Client: The surface my binder covers is a stretch of β-sheet and its neighbouring loops on a nuclear transport factor 2 family protein from Sphingobacteriales.

Target: MKINNLIIITMAAALSACIKTDNRGAANTAAAKSMFEAFNRHDWKAMANHYADTASFLDPSFGPQYVKKTRAETAEKYTAMQQMFADIKDDIDAIHASGDVVVVEFTSSGTPQGGQKWHLPICSVLTFNKDGKIIKDATYYDNE

Starting 72-residue minibinder: NEEFFITFIAREMRNSKVAMRFMREMHRIAFRRARRIIREAEEKGEEVDIEKILEVRERMEEYSNNFETIMQ

Predicted starting complex, target first:
Amino acid sequence: MKINNLIIITMAAALSACIKTDNRGAANTAAAKSMFEAFNRHDWKAMANHYADTASFLDPSFGPQYVKKTRAETAEKYTAMQQMFADIKDDIDAIHASGDVVVVEFTSSGTPQGGQKWHLPICSVLTFNKDGKIIKDATYYDNE
Amino acid sequence: NEEFFITFIAREMRNSKVAMRFMREMHRIAFRRARRIIREAEEKGEEVDIEKILEVRERMEEYSNNFETIMQ
Repeated sequence: MKINNLIIITMAAALSACIKTDNRGAANTAAAKSMFEAFNRHDWKAMANHYADTASFLDPSFGPQYVKKTRAETAEKYTAMQQMFADIKDDIDAIHASGDVVVVEFTSSGTPQGGQKWHLPICSVLTFNKDGKIIKDATYYDNE
Repeated sequence: NEEFFITFIAREMRNSKVAMRFMREMHRIAFRRARRIIREAEEKGEEVDIEKILEVRERMEEYSNNFETIMQ
């Protein structure tokens, strides 16, 4: 590394600390909120477009391993879920970001036909790529 | 003999029903730990330590990877 490049890198880091901003984190937080807004409109294509063409998912409902899904597969999953729970909704409770990672606490809810509304607290850990698309989605919950 | 123990556990988990039950329990533990990390930060008026949340995810990735390797 050239000496000039090292000095520039050091000064940039100091300026970022003084400003107390996380531009990547702020952008990724806004993208996550927009995804949840699309989810709550039941616009599954718009919601899935927040993911990269293929993203990795870890979710108890998909089994014990990370699975790769395309945007179309993700939209298809939630289209099917809407048929079971026409009022499916994900309400953000808290959101925390650092760099390429956003942690979302939210409460999912839905009403099965002829049944009672359920509420499920969920914690998701989202990793974003440089284009602001989600490439990894690890989802944790206790449904008992 | 940690490597032997991990290999033995993974072999016993070759049954998909046992593996699913183990991983669902690990997800419940991950959820509770992530929530505790967040709640403790909020109670102290501090920012959430994302690195601790990433450690939880890393452990879950380790379990997922070991399951995949052995079940192939």

Consultant: Two binder helices lie across that surface. Every structure and outcome here comes from prediction, with no binding measurements behind it. Each mutant is built on the incumbent, the best design so far, and compared with it.

Client: Does M23R weaken or strengthen binding?

Consultant: It weakens predicted binding greatly. Met23, in the binder's first helix, rests on the target's loop residue Pro64, and the mutant has no reliable pose. A long, charged side chain probably suits that proline surface poorly.

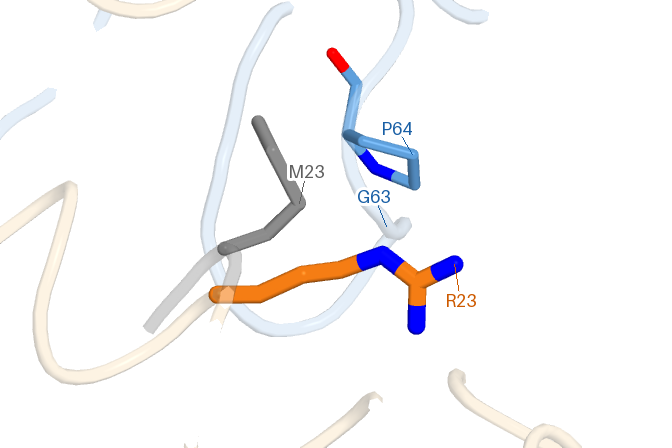
M23R near target Gly63 and Pro64, with the old side chain gray, the new one orange and target residues blue. Here and below, any dashes link polar atoms that lie close in one sampled model; the text follows the consensus of the predictions, so the two can differ.

Client: What's the binding outcome of E42N?

Consultant: A large predicted reduction. Binder Glu42 sits near the target's Glu105, so removing its charge might seem helpful, yet no dependable complex emerges. The contacts don't explain this.

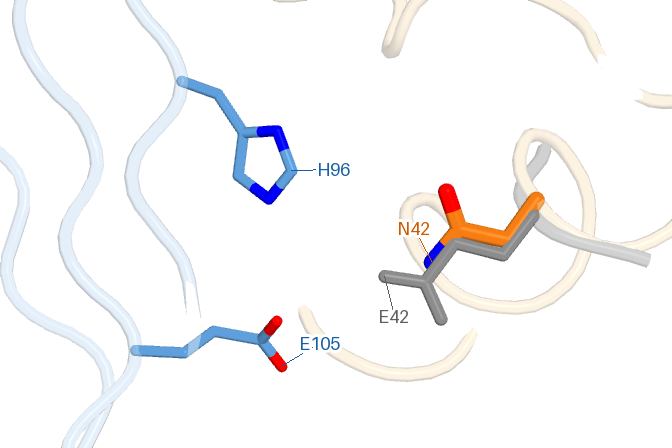
E42N near target His96 and Glu105.

Client: Good or bad for binding: A30M?

Consultant: Good, by prediction, so it joins the incumbent. Both side chains meet the target's Tyr140, but methionine plausibly covers more of the ring. Binder Arg57 also shifts toward target Tyr140 and Lys136, leaving Val125 and Thr127.

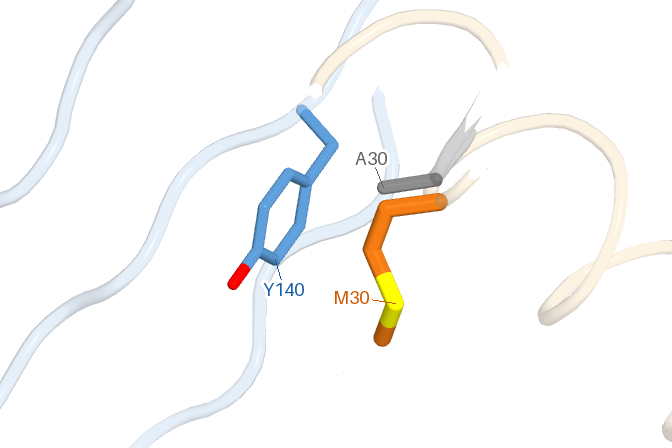
A30M beside target Tyr140.

Client: Tell me whether R35E leaves binding better or worse than the incumbent's.

Consultant: Far worse, as modelled. Arg35 in the first helix forms a salt bridge with target Glu105, and the mutant can't be placed with confidence. Two facing acids probably repel.

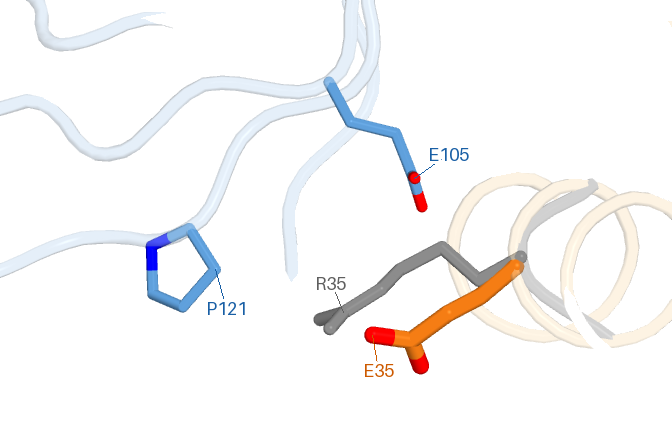
R35E near target Glu105 and Pro121.

Client: Should M23T go into the affinity-maturation round?

Consultant: Optional; predicted binding seems unaffected, and the incumbent stays. Threonine touches target Pro64 as methionine does, so a small, uncharged residue appears sufficient.

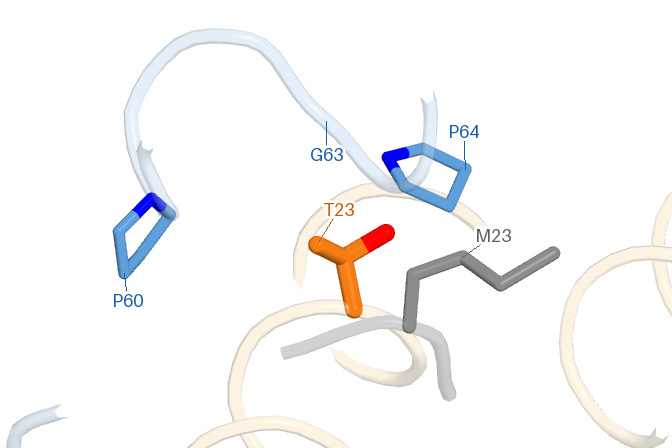
M23T beside target Pro60, Gly63 and Pro64.

Client: I'm curious whether H27S leaves the target bound more firmly.

Consultant: Yes, more firmly in the prediction, and it carries forward. Binder His27 lies against target Leu58, Pro60 and Tyr140. Serine keeps Pro60 and hydrogen-bonds to the backbone of Tyr141, perhaps letting the helix settle closer. Binder Arg35 loses its salt bridge, so that pairing looks dispensable.

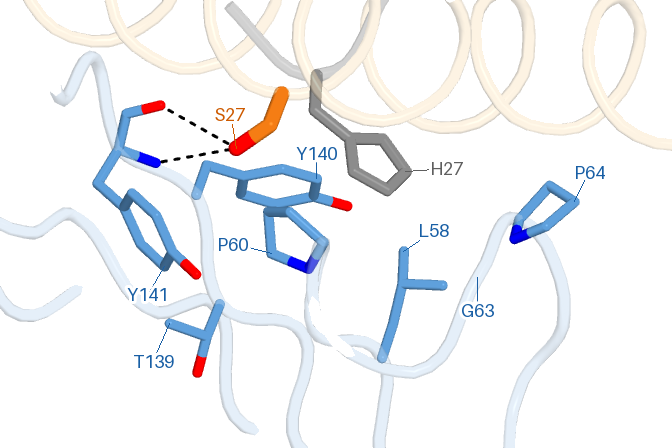
H27S among target Leu58, Pro60, Tyr140 and Tyr141.

Client: Does K17E weaken or strengthen binding?

Consultant: Neither; predicted binding is steady, and Lys17 stays. Neither side chain makes lasting contact with the target, which probably explains why the charge reversal is tolerated.

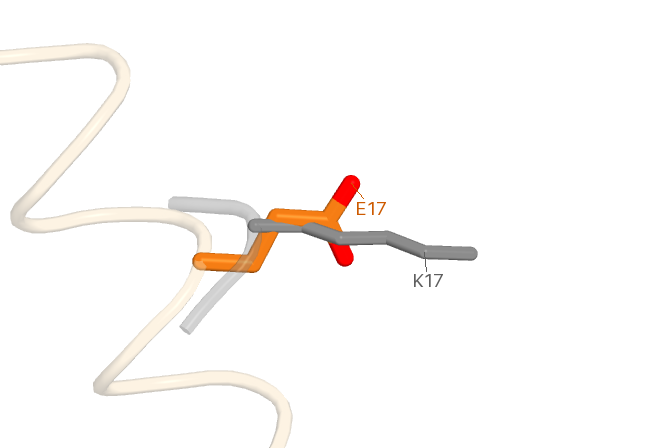
K17E, with no target residue close enough to draw.

Client: What's the outcome of A19E, M23T and S64V together?

Consultant: A predicted improvement, and all three enter the incumbent. They converge on target Pro64. Binder Glu19 reaches it where alanine had no stable contact, and Val64, on the second helix, presses against it where serine only grazed it. Thr23 adds target Pro60 to its Gly63 and Pro64 contacts. Enclosing the loop may be the benefit, but no single mutation earns the credit, and M23T alone was neutral earlier.

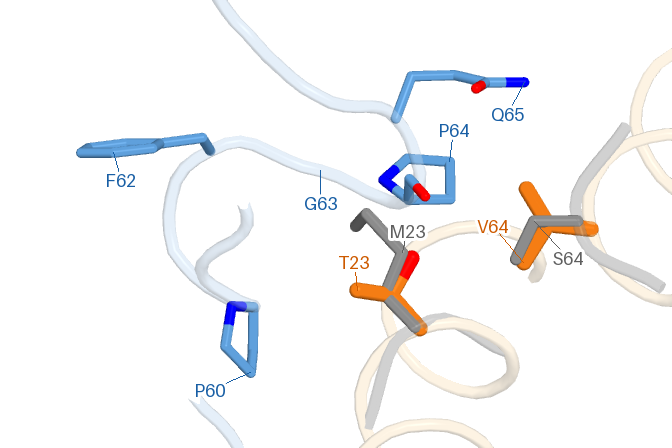
M23T and S64V around target Pro60, Gly63, Pro64 and Gln65.

Client: Good or bad for binding: T23V, R24K and R57L?

Consultant: Bad, by a wide predicted margin. Val23 keeps threonine's contacts, but Lys24 loses arginine's hydrogen bond to the backbone of target Asn143. Leu57, in the second helix, retains target Tyr140 and adds Val125. The lost bond is a suspect, though this mutant can't separate the three effects.

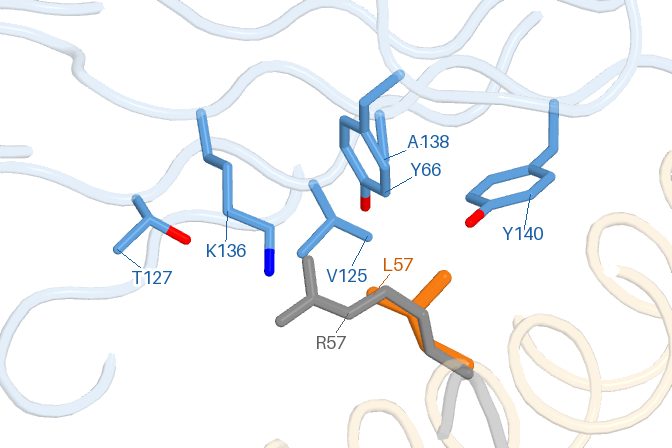
R57L near target Val125, Lys136 and Tyr140.

Client: Tell me whether F31Y leaves binding better or worse.

Consultant: Neither; modelled binding looks about equal, so Phe31 remains. Both rings lie on target Pro121, Ile122, Cys123, Tyr140, Tyr141 and Asp142. The added hydroxyl apparently contributes little.

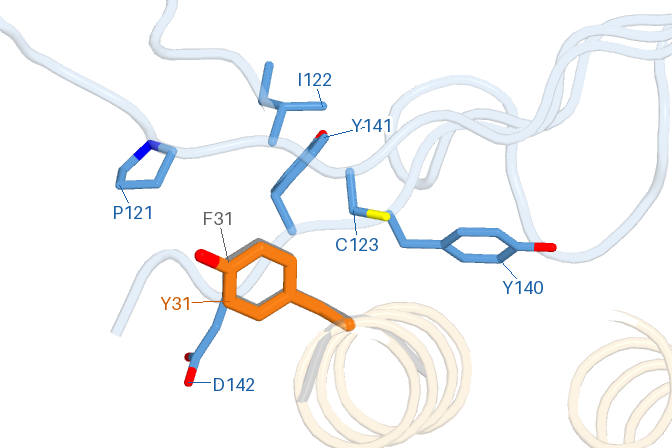
F31Y against target Pro121 to Cys123 and Tyr140 to Asp142.

Client: Should A34I go into the maturation round?

Consultant: Optional; computed binding barely moves, and we keep alanine. Binder Ala34 just brushes target Cys123, while isoleucine sits against both Cys123 and Tyr140. Binder Arg57 loses Tyr140, however, so the changes may cancel.

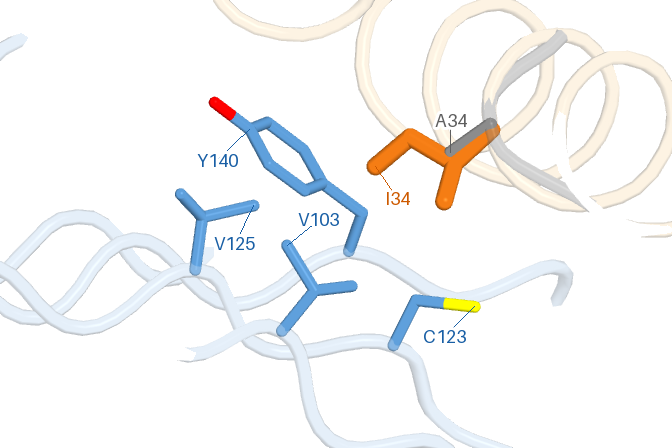
A34I near target Val103, Cys123, Val125 and Tyr140.

Client: I'd like your insight on whether R35K holds the target more firmly.

Consultant: No, just as firmly by prediction, so it isn't adopted. Arg35 now hardly reaches target Glu105, and lysine restores the salt bridge. Avoiding repulsion here seems to matter more than forming an ion pair.

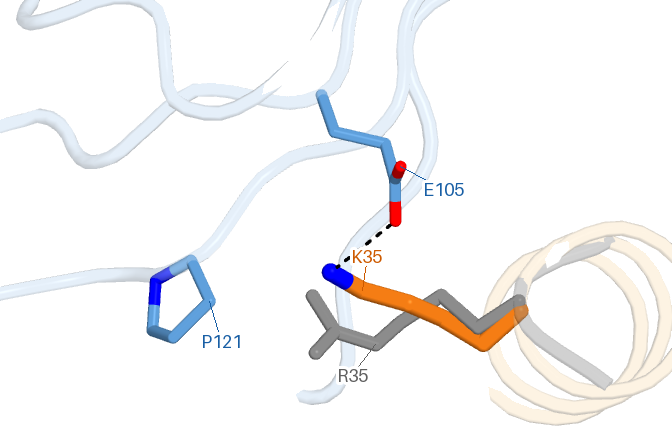
R35K near target Glu105 and Pro121.

Client: Do F31Q, I50F and E61K weaken or strengthen binding?

Consultant: They weaken it sharply in the prediction, leaving no trustworthy pose. In the incumbent, Phe31 covers the patch around target Cys123, Ile50 lies on His96 to Ser98, Val101 and Val103, and Glu61 hydrogen-bonds to Tyr66. Added polarity, extra bulk or reversed charge, respectively, could each be responsible.

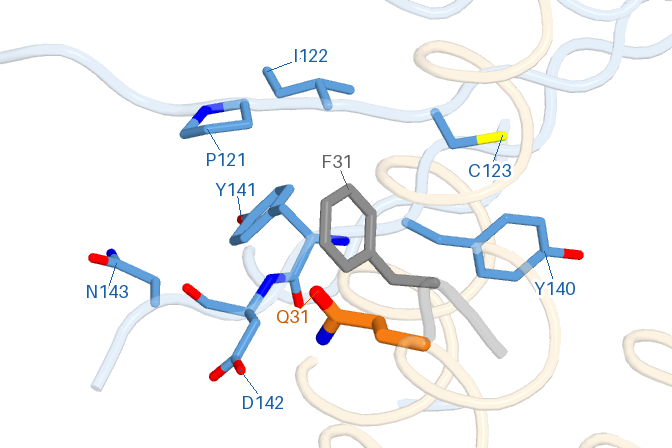
F31Q, with the mutant laid onto the earlier design's pose, near target Pro121, Cys123 and Tyr140.

Client: What's the binding outcome of R57L alone?

Consultant: A predicted reduction, so Arg57 stays. Leucine removes a positive charge near target Lys136, keeps Tyr140 and gains Val125, while binder Glu61 pairs with Lys136. That all sounds favorable, so the contacts leave the loss unexplained. The earlier triple mutant fares worse still, suggesting T23V or R24K adds a cost.

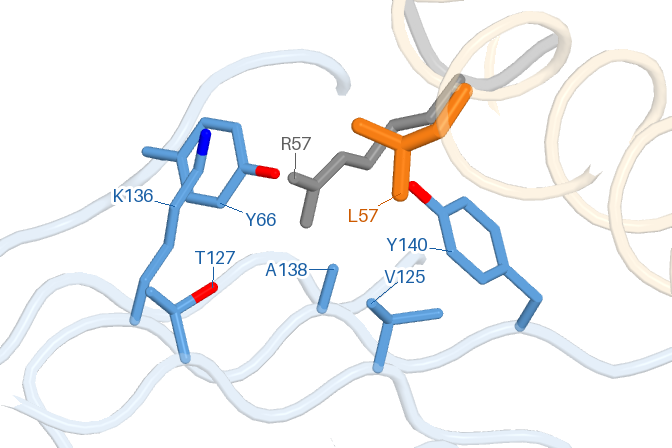
R57L among target Val125, Thr127, Lys136 and Tyr140.

Client: Good or bad for binding: S27H, I38L and R59E?

Consultant: Very bad, as computed. His27 touches more target residues, but trades serine's backbone hydrogen bond with Tyr141 for one with Thr139, and binder Arg28 loses its salt bridge to target Asp142. Leu38 keeps isoleucine's contacts with His96 and Glu105, while position 59 stays clear of the target. Undoing the helpful H27S plausibly contributes, though the other mutations may too.

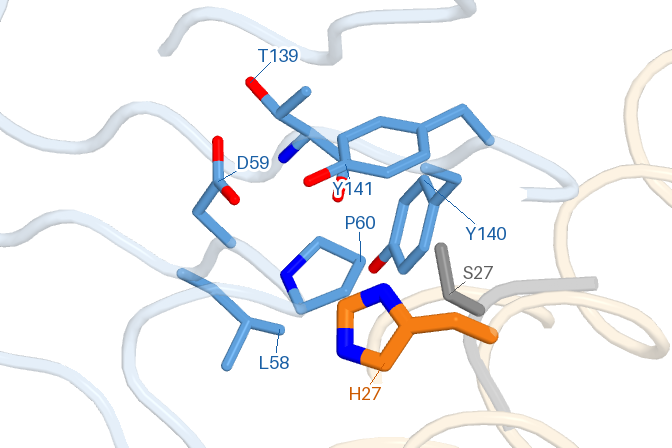
S27H near target Leu58, Pro60, Thr139 and Tyr141.

Client: Tell me whether F31L leaves binding better or worse.

Consultant: Neither; predicted binding looks about equal, and Phe31 stays. Leucine keeps only target Cys123 and Tyr141, and binder Arg32 loses its salt bridge to Asp142. A smaller hydrophobic residue apparently suffices.

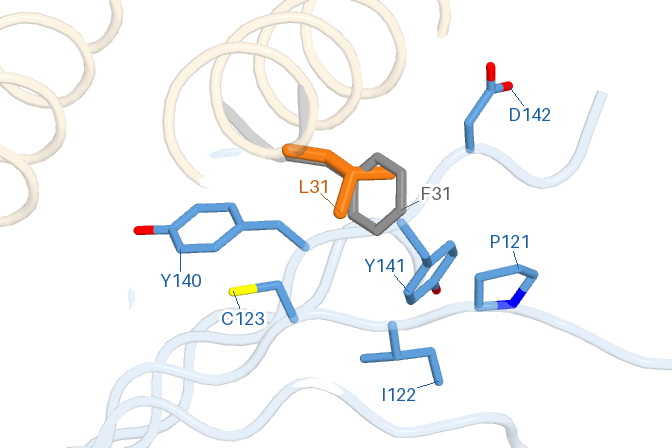
F31L near target Pro121, Cys123, Tyr141 and Asp142.

Client: Which design comes out best overall?

Consultant: The one carrying A19E, M23T, H27S, A30M and S64V. It is predicted to bind far better than the starting design, with a confidently modelled interface.

Its sequence: NEEFFITFIAREMRNSKVEMRFTREMSRIMFRRARRIIREAEEKGEEVDIEKILEVRERMEEYVNNFETIMQ

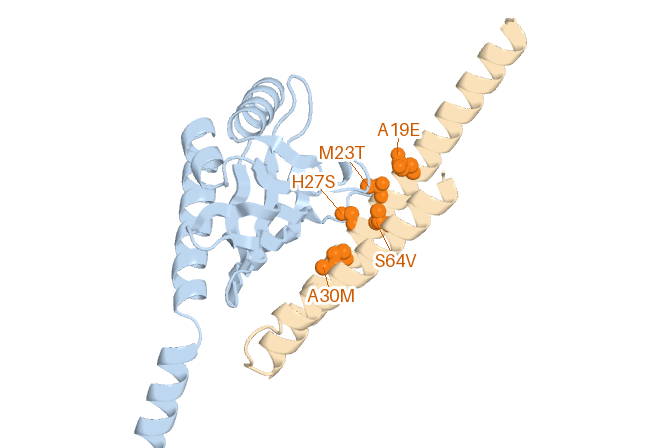
The final complex, with the target pale blue, the binder pale orange and side chains that differ from the start as orange spheres.

Client: What does this target want from a binder?

Consultant: The predictions favor methionine at binder position 30 against target Tyr140, a small serine at 27 bonding to the Tyr141 backbone, and phenylalanine, tyrosine or leucine at 31 over Cys123. Around target Pro64, they favor Glu19, Thr23 and Val64 as a set.

The best model also has binder Arg24 bonding to Asn143, Arg28 and Arg32 pairing with Asp142, Ile50 and Leu54 on the sheet near Val101, and Glu61 on Tyr66, though none is tested individually.

The predictions argue against arginine at 23, glutamate at 35, asparagine at 42 and leucine at 57. They favor keeping Glu42 and Arg57 even though each sits near a like charge, so an apparent mismatch isn't sufficient reason to replace a residue.